Side-chain changes in a minibinder for 8-oxo-dGTP diphosphatase

The target was an Actinomycetes 8-oxo-dGTP diphosphatase: MPDQLSELVESPGARPAVGVGMVLLRPDGAVLLGRRIKRGETPTWCLPGGHLEHGESFEHAAERETLEEAGLTVAHPRAFGVALNVVEGGLAAGVAADFTTGEPHPLEPHVFERWEWHSSARLPQPLFPATAALLSLWSETPPPPGWRTHRFAN

The starting binder had 67 residues: SFSFFYSDDDQSDEDQIELLKKLIEELINFLPPGVDVKKEIDKYPQDEPKGFYKIVNYLLQLLDKFQ

Computed backbone of the complex, before any changes:
Amino acid sequence: MPDQLSELVESPGARPAVGVGMVLLRPDGAVLLGRRIKRGETPTWCLPGGHLEHGESFEHAAERETLEEAGLTVAHPRAFGVALNVVEGGLAAGVAADFTTGEPHPLEPHVFERWEWHSSARLPQPLFPATAALLSLWSETPPPPGWRTHRFAN
Amino acid sequence: SFSFFYSDDDQSDEDQIELLKKLIEELINFLPPGVDVKKEIDKYPQDEPKGFYKIVNYLLQLLDKFQ
């Protein structure tokens, strides 16, 4: 429903930022998503991630956020591209990495209620907007309205 | 909310500009040799983050034409 997504995405006071999202891949191709329940937002499914800090690479930021939010370390992180919101600005870099071992835990429970593994062929809905943009880029499908994506040549 | 992924710290304008500049340099390296973008990039304000988001948008549009 467009009105609900518009309320979540289009805020007059929104401040754009530069962030990352982690596409953490289990060997069967499932990706890790968190149930985002942040106060004041409609719940969505969201990749691990957050803002880049000063001096961080995309890969380091995505690794750090995954450890902080879900308690997982990862292997072979590599940035695969970027997603830009063309309406209000704001940018998310996508980083892909391999799952190693362990169980994800919601270490920031005021933001993420739980973590689940989901098939990329049957993603849960609704997705957090930047997550939808990055997953469309990962899957090589058209970006959602209002987003422009670019895959790095790696 | 359009704010990307929760974080305890707000990202300053200076941090955003630095990150966007690094991305811009990387995006330019994906363009074919001989494509000159300096004249177009210089049209955008470079004293606040909004101008740099517009430069990124320009570069992504341009890269679509070559990929």

The site centered on target strands bearing the nonpolar residues V18, V82, L84 and L91, with R15, H51, H54, R148 and H150 offering polar contacts. The binder met it with an N-terminal loop and helices 1 and 3. All structures and binding effects described here were computed, and none was measured in an experiment. Each mutant was made from and compared with the reference, meaning the best design up to that point, initially the starting binder.

The first mutant was L20T/L60Q. Binder L20, in helix 1, had rested on target V18, and L60, in helix 3, on target L84, R148 and H150. The pair was predicted to impair binding severely, and the mutant could not be placed reliably. Making two packing leucines polar probably weakened the hydrophobic interface, though their shares could not be separated.

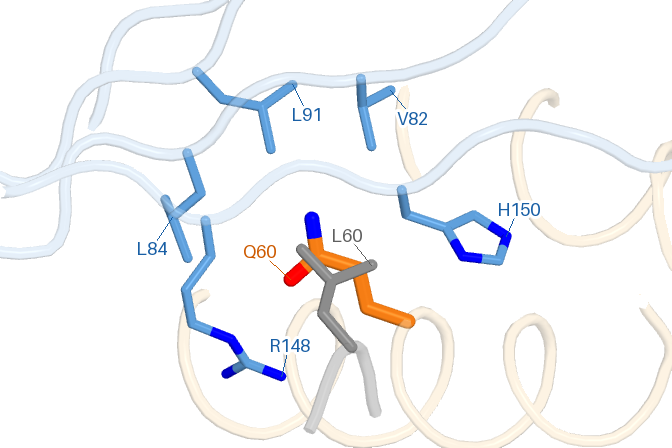
L60Q near target V82, L84, R148 and H150, with the old side chain gray, the new one orange and target residues blue. Here and below, any dashes link polar atoms that lie close in one sampled model; a bond that most other predictions lack is treated as absent in the text.

F2Y added a hydroxyl to a loop residue that had grazed target A14, P16, E88 and G89. It was predicted to impair binding. Y2 formed a backbone hydrogen bond with target E88, so the contacts offered no clear reason for the decline.

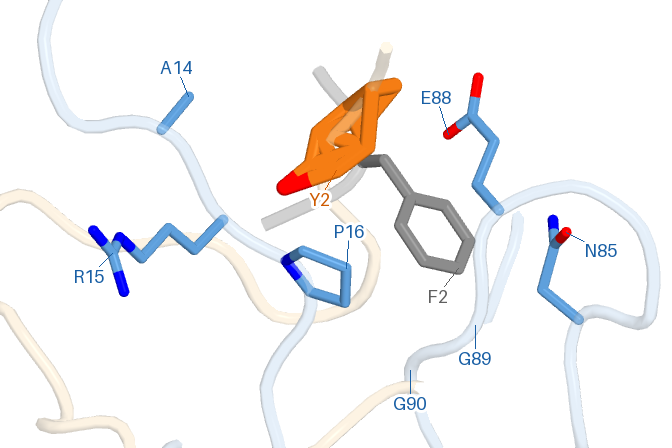
F2Y beside target A14, P16, E88 and G89.

In S3L/Q11L, both mutations lay in the loop. S3 had only brushed target R15, H51 and F128, whereas Q11 had packed on target V18, hydrogen-bonded to the backbone of V18 and L52, and bonded through its own backbone to R15. A large impairment was predicted, with no dependable binding arrangement. A leucine side chain cannot hydrogen-bond, which made Q11L the likelier cause.

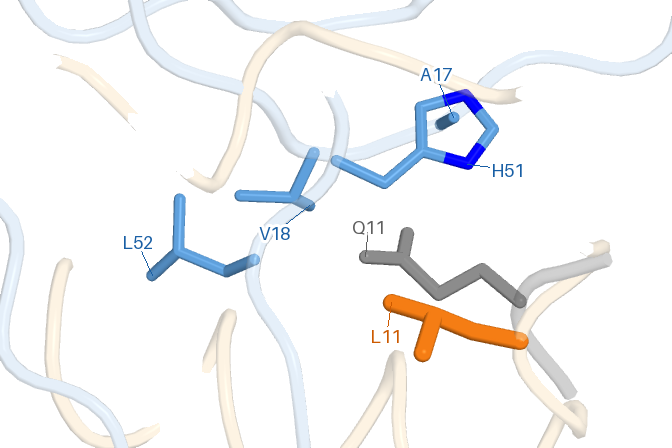
Q11L overlaid on the reference pose, with target A17, V18, H51 and L52.

D15I/Q61K replaced a helix 1 aspartate that had hydrogen-bonded to target H54 and a helix 3 glutamine that had lain against target R148. Together they were predicted to impair binding, and the binder's position became uncertain. Isoleucine could not supply that side-chain bond, and lysine may have been repelled by the arginine.

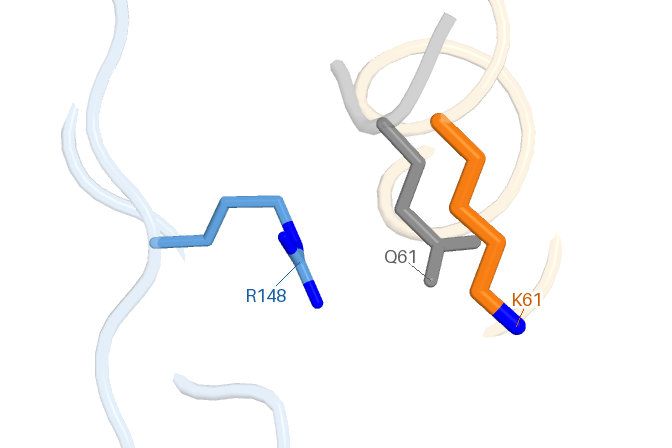
Q61K overlaid on the reference pose, beside target R148.

Y6T/D9Q altered two lightly engaged loop residues: Y6 had skimmed target R36, K38, G49, G50 and E69, and D9 target H51. This mutant was predicted to improve binding and became the reference. T6 just reached target K38, and Q9 stayed at the edge of H51. Binder L23 gained target F152, while F5 lost target V20 and G21 and E18 lost its bond to target H54. These mixed changes did not explain the gain.

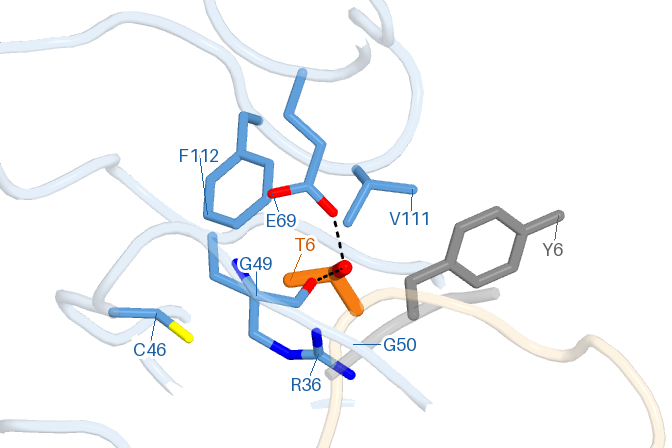
Y6T among target R36, C46, G49, G50 and E69.

F2E/T6Y put an acid at loop position 2, which now had no steady partner, and restored tyrosine in place of the threonine near target K38. The prediction was sharply impaired binding, without a trustworthy pose. Neither old side chain had made much contact, so the cause remained unclear.

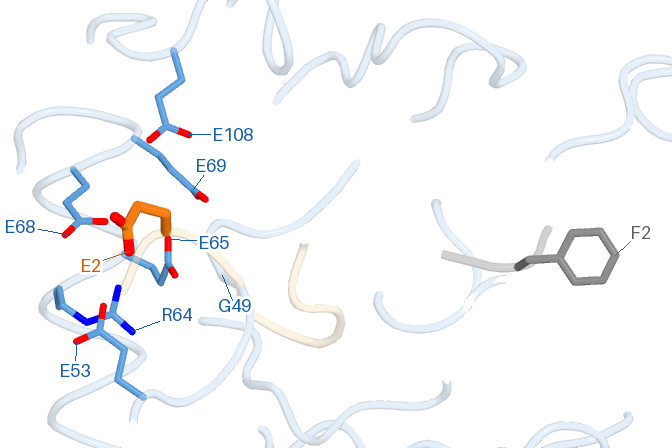
F2E overlaid on the reference pose, with target E53, R64, E65, E68 and E69.

F4Y changed a loop phenylalanine that had nestled against target N85, A130 and W147. This one added hydroxyl was predicted to impair binding greatly. No reliable complex emerged, but the largely nonpolar surroundings may have offered the hydroxyl neither room nor a well-placed partner.

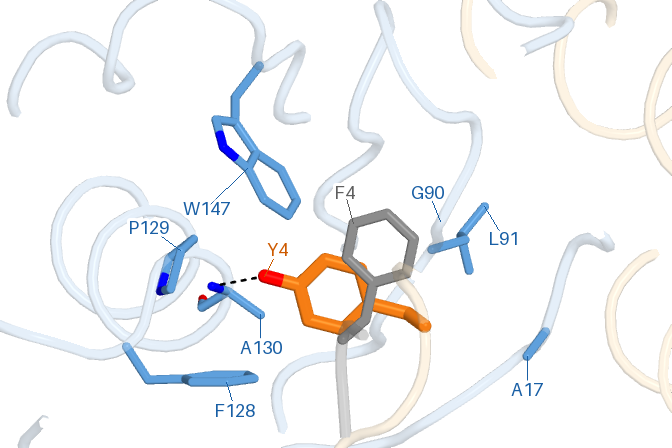
F4Y with target L91, F128, A130 and W147.

F2L/Q11Y combined a change at the unengaged F2 with replacement of the glutamine bonded to the backbone of target V18 and L52. Predicted binding was heavily impaired, and the pose was unresolved. Tyrosine can form hydrogen bonds, but its bulky ring probably could not reproduce the geometry of glutamine's amide. A cost from F2L could not be excluded.

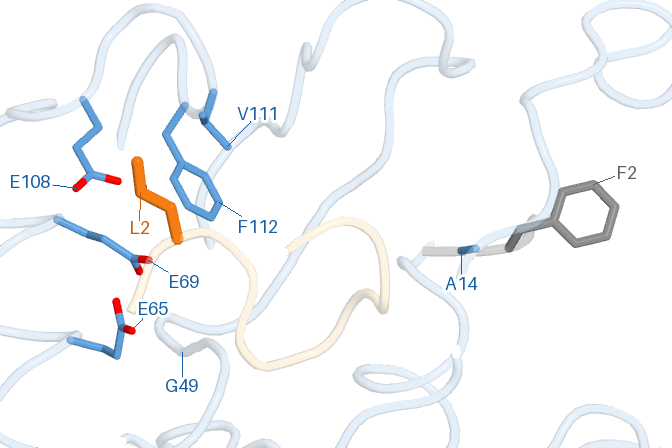
F2L overlaid on the reference pose, with target A14, G49, V111 and F112.

In the loop mutant S3K/D8Q, S3 had lightly touched target R36, and D8 had formed a salt bridge with target K38. The mutations were predicted to impair binding strongly, leaving no well-defined placement. Removing an acid and adding a base beside two positive target residues plausibly traded attraction for repulsion.

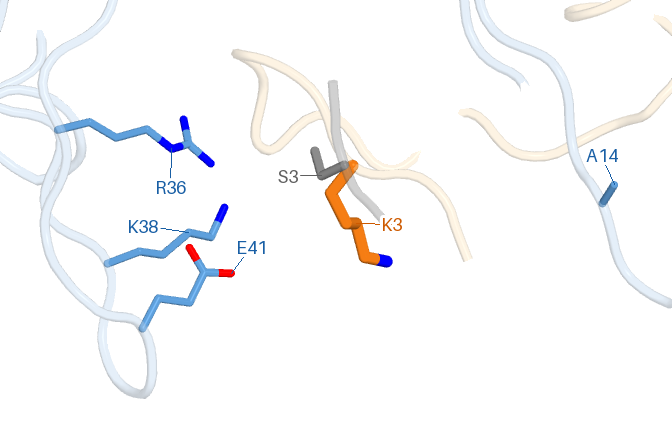
S3K near target A14, R36, K38 and E41.

T6Y/L19A exchanged the threonine near target K38 and shortened a helix 1 leucine that had covered target V18 and L52. Binding was predicted to improve, and both mutations were carried forward. Y6 had no steady contact, and A19 kept only V18. Binder D10 took over from D13 in a salt bridge to target R15, Q11 lost its backbone bond to R15 but gained packing on target H51, and Q16 reached target V18. The smaller alanine may have let its neighbors settle differently, although it was not tested alone.

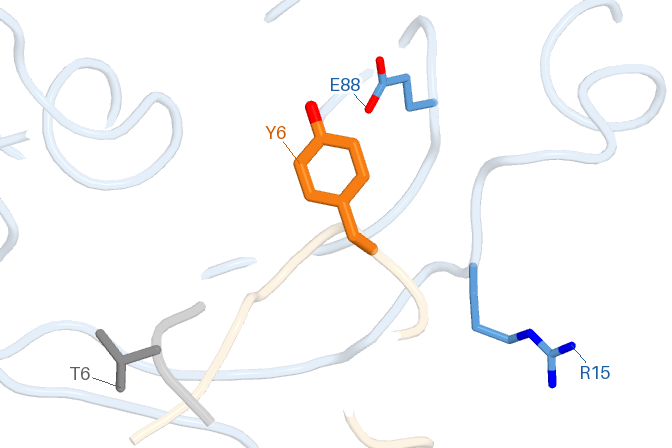
T6Y with target R15 and E88, the earlier binder overlaid on the new pose.

A19Y put a large ring where alanine had touched target V18. It was predicted to impair binding, even though Y19 packed on target V18 and L52 and bonded to the backbone of E53 and G55. Binder F5 also gained target F128, but E18 lost the bonds to target H54 and G55 that it had made in the reference. The ring may have crowded this part of helix 1, at a cost that its added contacts did not repay.

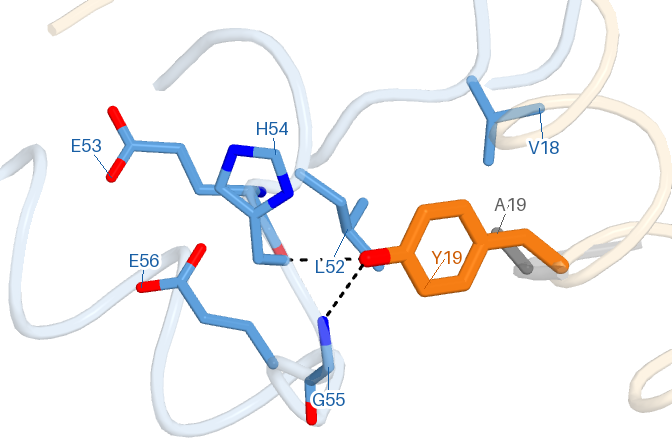
A19Y beside target V18, L52, E53, H54 and G55.

Y53R replaced a helix 3 tyrosine that had lain across target P16, V18 and G90 and hydrogen-bonded to the backbone of A17. A severe impairment of binding was predicted, with no credible pose. Flexible, charged arginine was probably a poor substitute for a flat ring that covered nonpolar surface while positioning a hydroxyl.

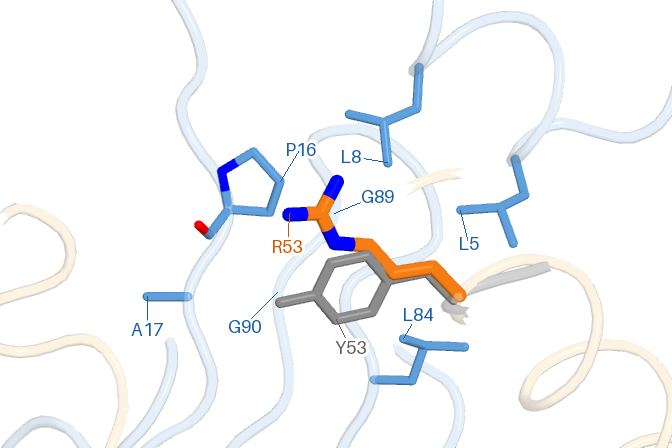
Y53R overlaid on the reference pose, with target P16, A17, G89 and G90.

D10P/L60E changed the loop aspartate paired with target R15 and the leucine seated among target V82, L84, R148 and H150. It was predicted to impair binding greatly, and its placement was unreliable. Proline removed a charge and restricted the backbone. Glutamate, like glutamine earlier, probably suited the nonpolar part of the L60 site poorly despite the nearby arginine, but neither was tried alone.

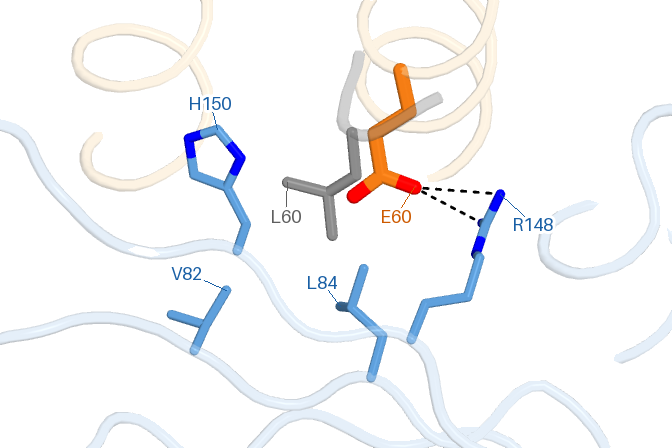
L60E among target V82, L84, R148 and H150.

Q11S/Q16F replaced two glutamines that had both packed against target A17 and V18. Q11 had bonded to the target backbone at V18 and L52, and Q16, in helix 1, at P16. Predicted binding was greatly impaired, with no settled arrangement. Serine was probably too short to make the same bonds, and a phenylalanine side chain had no polar group to offer.

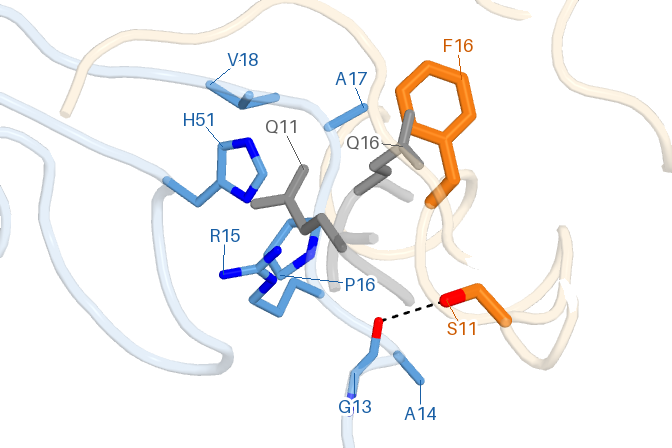
Q11S/Q16F with target R15, P16, A17, V18 and H51.

F30E put an acid in helix 1 where phenylalanine had leaned on target F152 and A153. The mutation was predicted to improve binding and entered the reference. E30 still packed against F152 and added hydrogen bonds to target H150 and the backbone of A153. Binder L27 gained target H150 and K50 paired with target E10, while K54 lost target L5 and L60 lost target V82. Glutamate apparently kept some packing through its methylene groups while reaching polar partners that the ring could not use.

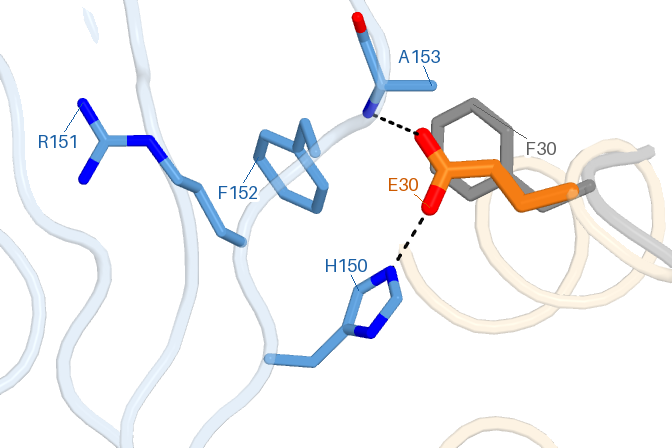
F30E beside target H150, R151, F152 and A153.

In F2E/E18K, the outgoing F2 had by now packed on target N85 and P129, and E18, in helix 1, had bonded to target H54 and the backbone of G55. Improved binding was predicted, making this the new reference. E2 merely grazed target E88, and K18 target G55. Binder D15 shifted to pack on target E53 and bond to the H54 backbone, Y58 gained target L5, and L27 lost target H150. Lysine may have suited the acidic neighborhood of target E53, but neither mutation was isolated. E2 with Y6 had fared very poorly earlier, suggesting that the surrounding sequence mattered.

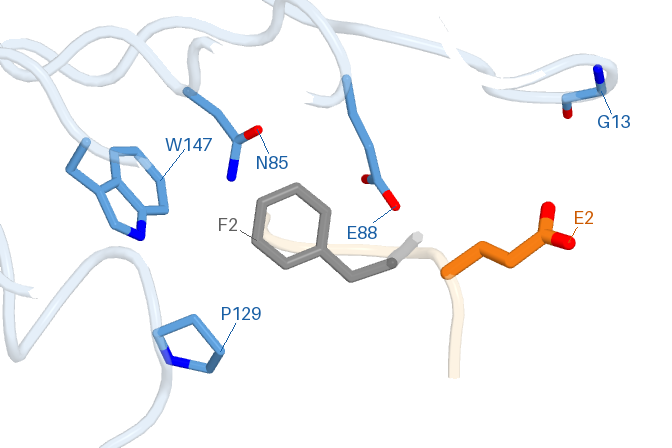
F2E near target N85, E88, P129 and W147.

N57D altered a helix 3 asparagine that had packed on target L8 and L84 and hydrogen-bonded to R148 and the backbone of S6. Predicted binding was essentially unchanged, and the reference kept N57. In a shifted pose, D57 retained L84 and formed a salt bridge with R148, but binder D15, K54 and Y58 lost their packing on target E53, L8 and L5, respectively. The gain and the losses may have cancelled.

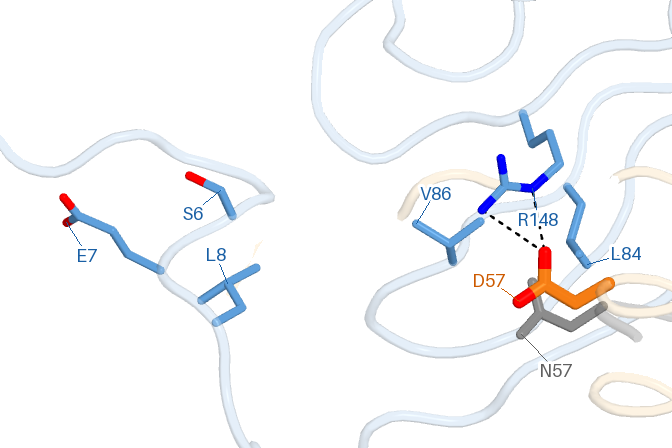
N57D with target S6, L8, L84 and R148.

F5M/Y58V replaced a loop phenylalanine in faint contact with target G19, R36, H51 and F128, and a helix 3 tyrosine resting on target L5. The pair was predicted to impair binding severely. M5 packed on target F128 and A130, but V58 found no steady partner. The binder shifted, gaining contacts through I17 and A19 while losing the D10 salt bridge, Q11's packing on target V18 and Q16's bond to target P16. Those losses probably outweighed the new packing.

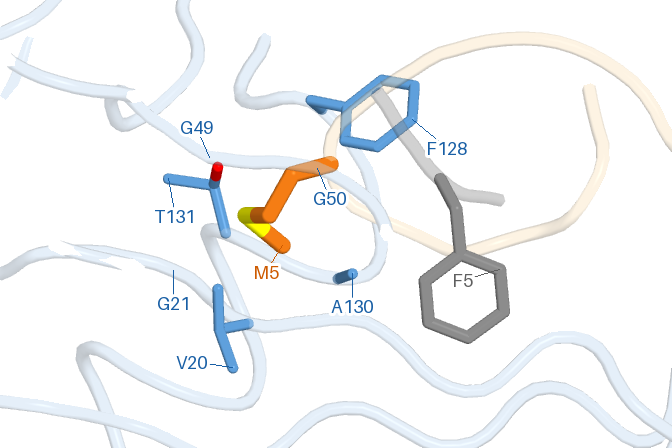
F5M among target V20, G21, F128 and A130.

S1N/N57Y changed the binder's unengaged first residue and the asparagine bonded to target S6 and R148. A large impairment of binding was predicted. N1 remained free, and Y57 packed on target L84 and V86 without either hydrogen bond. The pose moved, adding some helix 1 contacts but separating binder S7, D10 and Q11 from target H51, R15 and A17, respectively. The bulky ring seemed the likelier cause, though it was not tested separately.

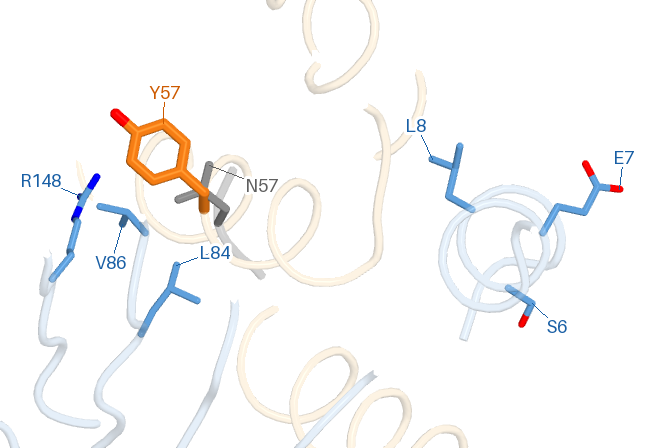
N57Y beside target S6, L84, V86 and R148.

The best design overall was the reference established by F2E/E18K. It differed from the start by F2E/D9Q/E18K/L19A/F30E, position 6 having returned to tyrosine, and was predicted to bind far better, with a confidently modelled interface.

Its sequence was: SESFFYSDQDQSDEDQIKALKKLIEELINELPPGVDVKKEIDKYPQDEPKGFYKIVNYLLQLLDKFQ

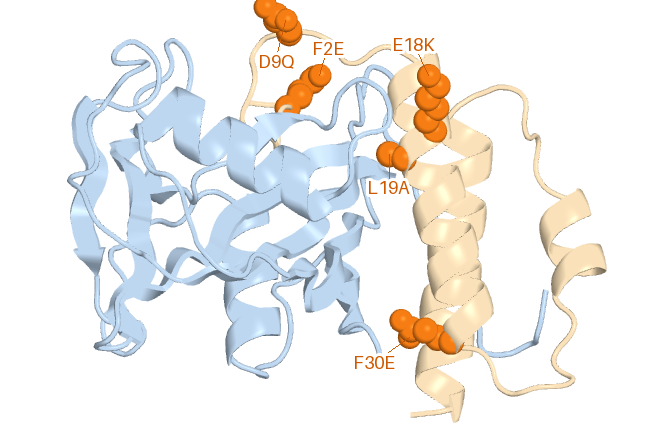
The whole final complex, with the target pale blue, the binder pale orange and side chains that differ from the start as orange spheres.

Taken together, the predictions favored a binder that covered the target's nonpolar strands and hydrogen-bonded to the backbone beside them. Single mutations gave the clearest guidance: phenylalanine at binder position 4 against target W147, tyrosine at 53 over target P16 and V18, glutamate at 30 beside target H150 and A153, and small alanine rather than tyrosine at 19. Position 57 accepted either asparagine or aspartate next to target R148. Paired mutations pointed, less directly, to glutamines at 11 and 16 for bonding to the target backbone, leucines at 20 and 60 for packing, and aspartates at 8 and 10 facing target K38 and R15.

The predictions disfavored a hydroxyl on the ring at binder position 4, arginine at 53, and mutants that made the packing leucines polar, replaced Q11, or put a large ring at 16, 19 or 57. Loop positions 2 and 6 showed no consistent preference. Extra contacts alone did not ensure better predicted binding, and the favored designs preserved the packing and backbone hydrogen bonds around target V18.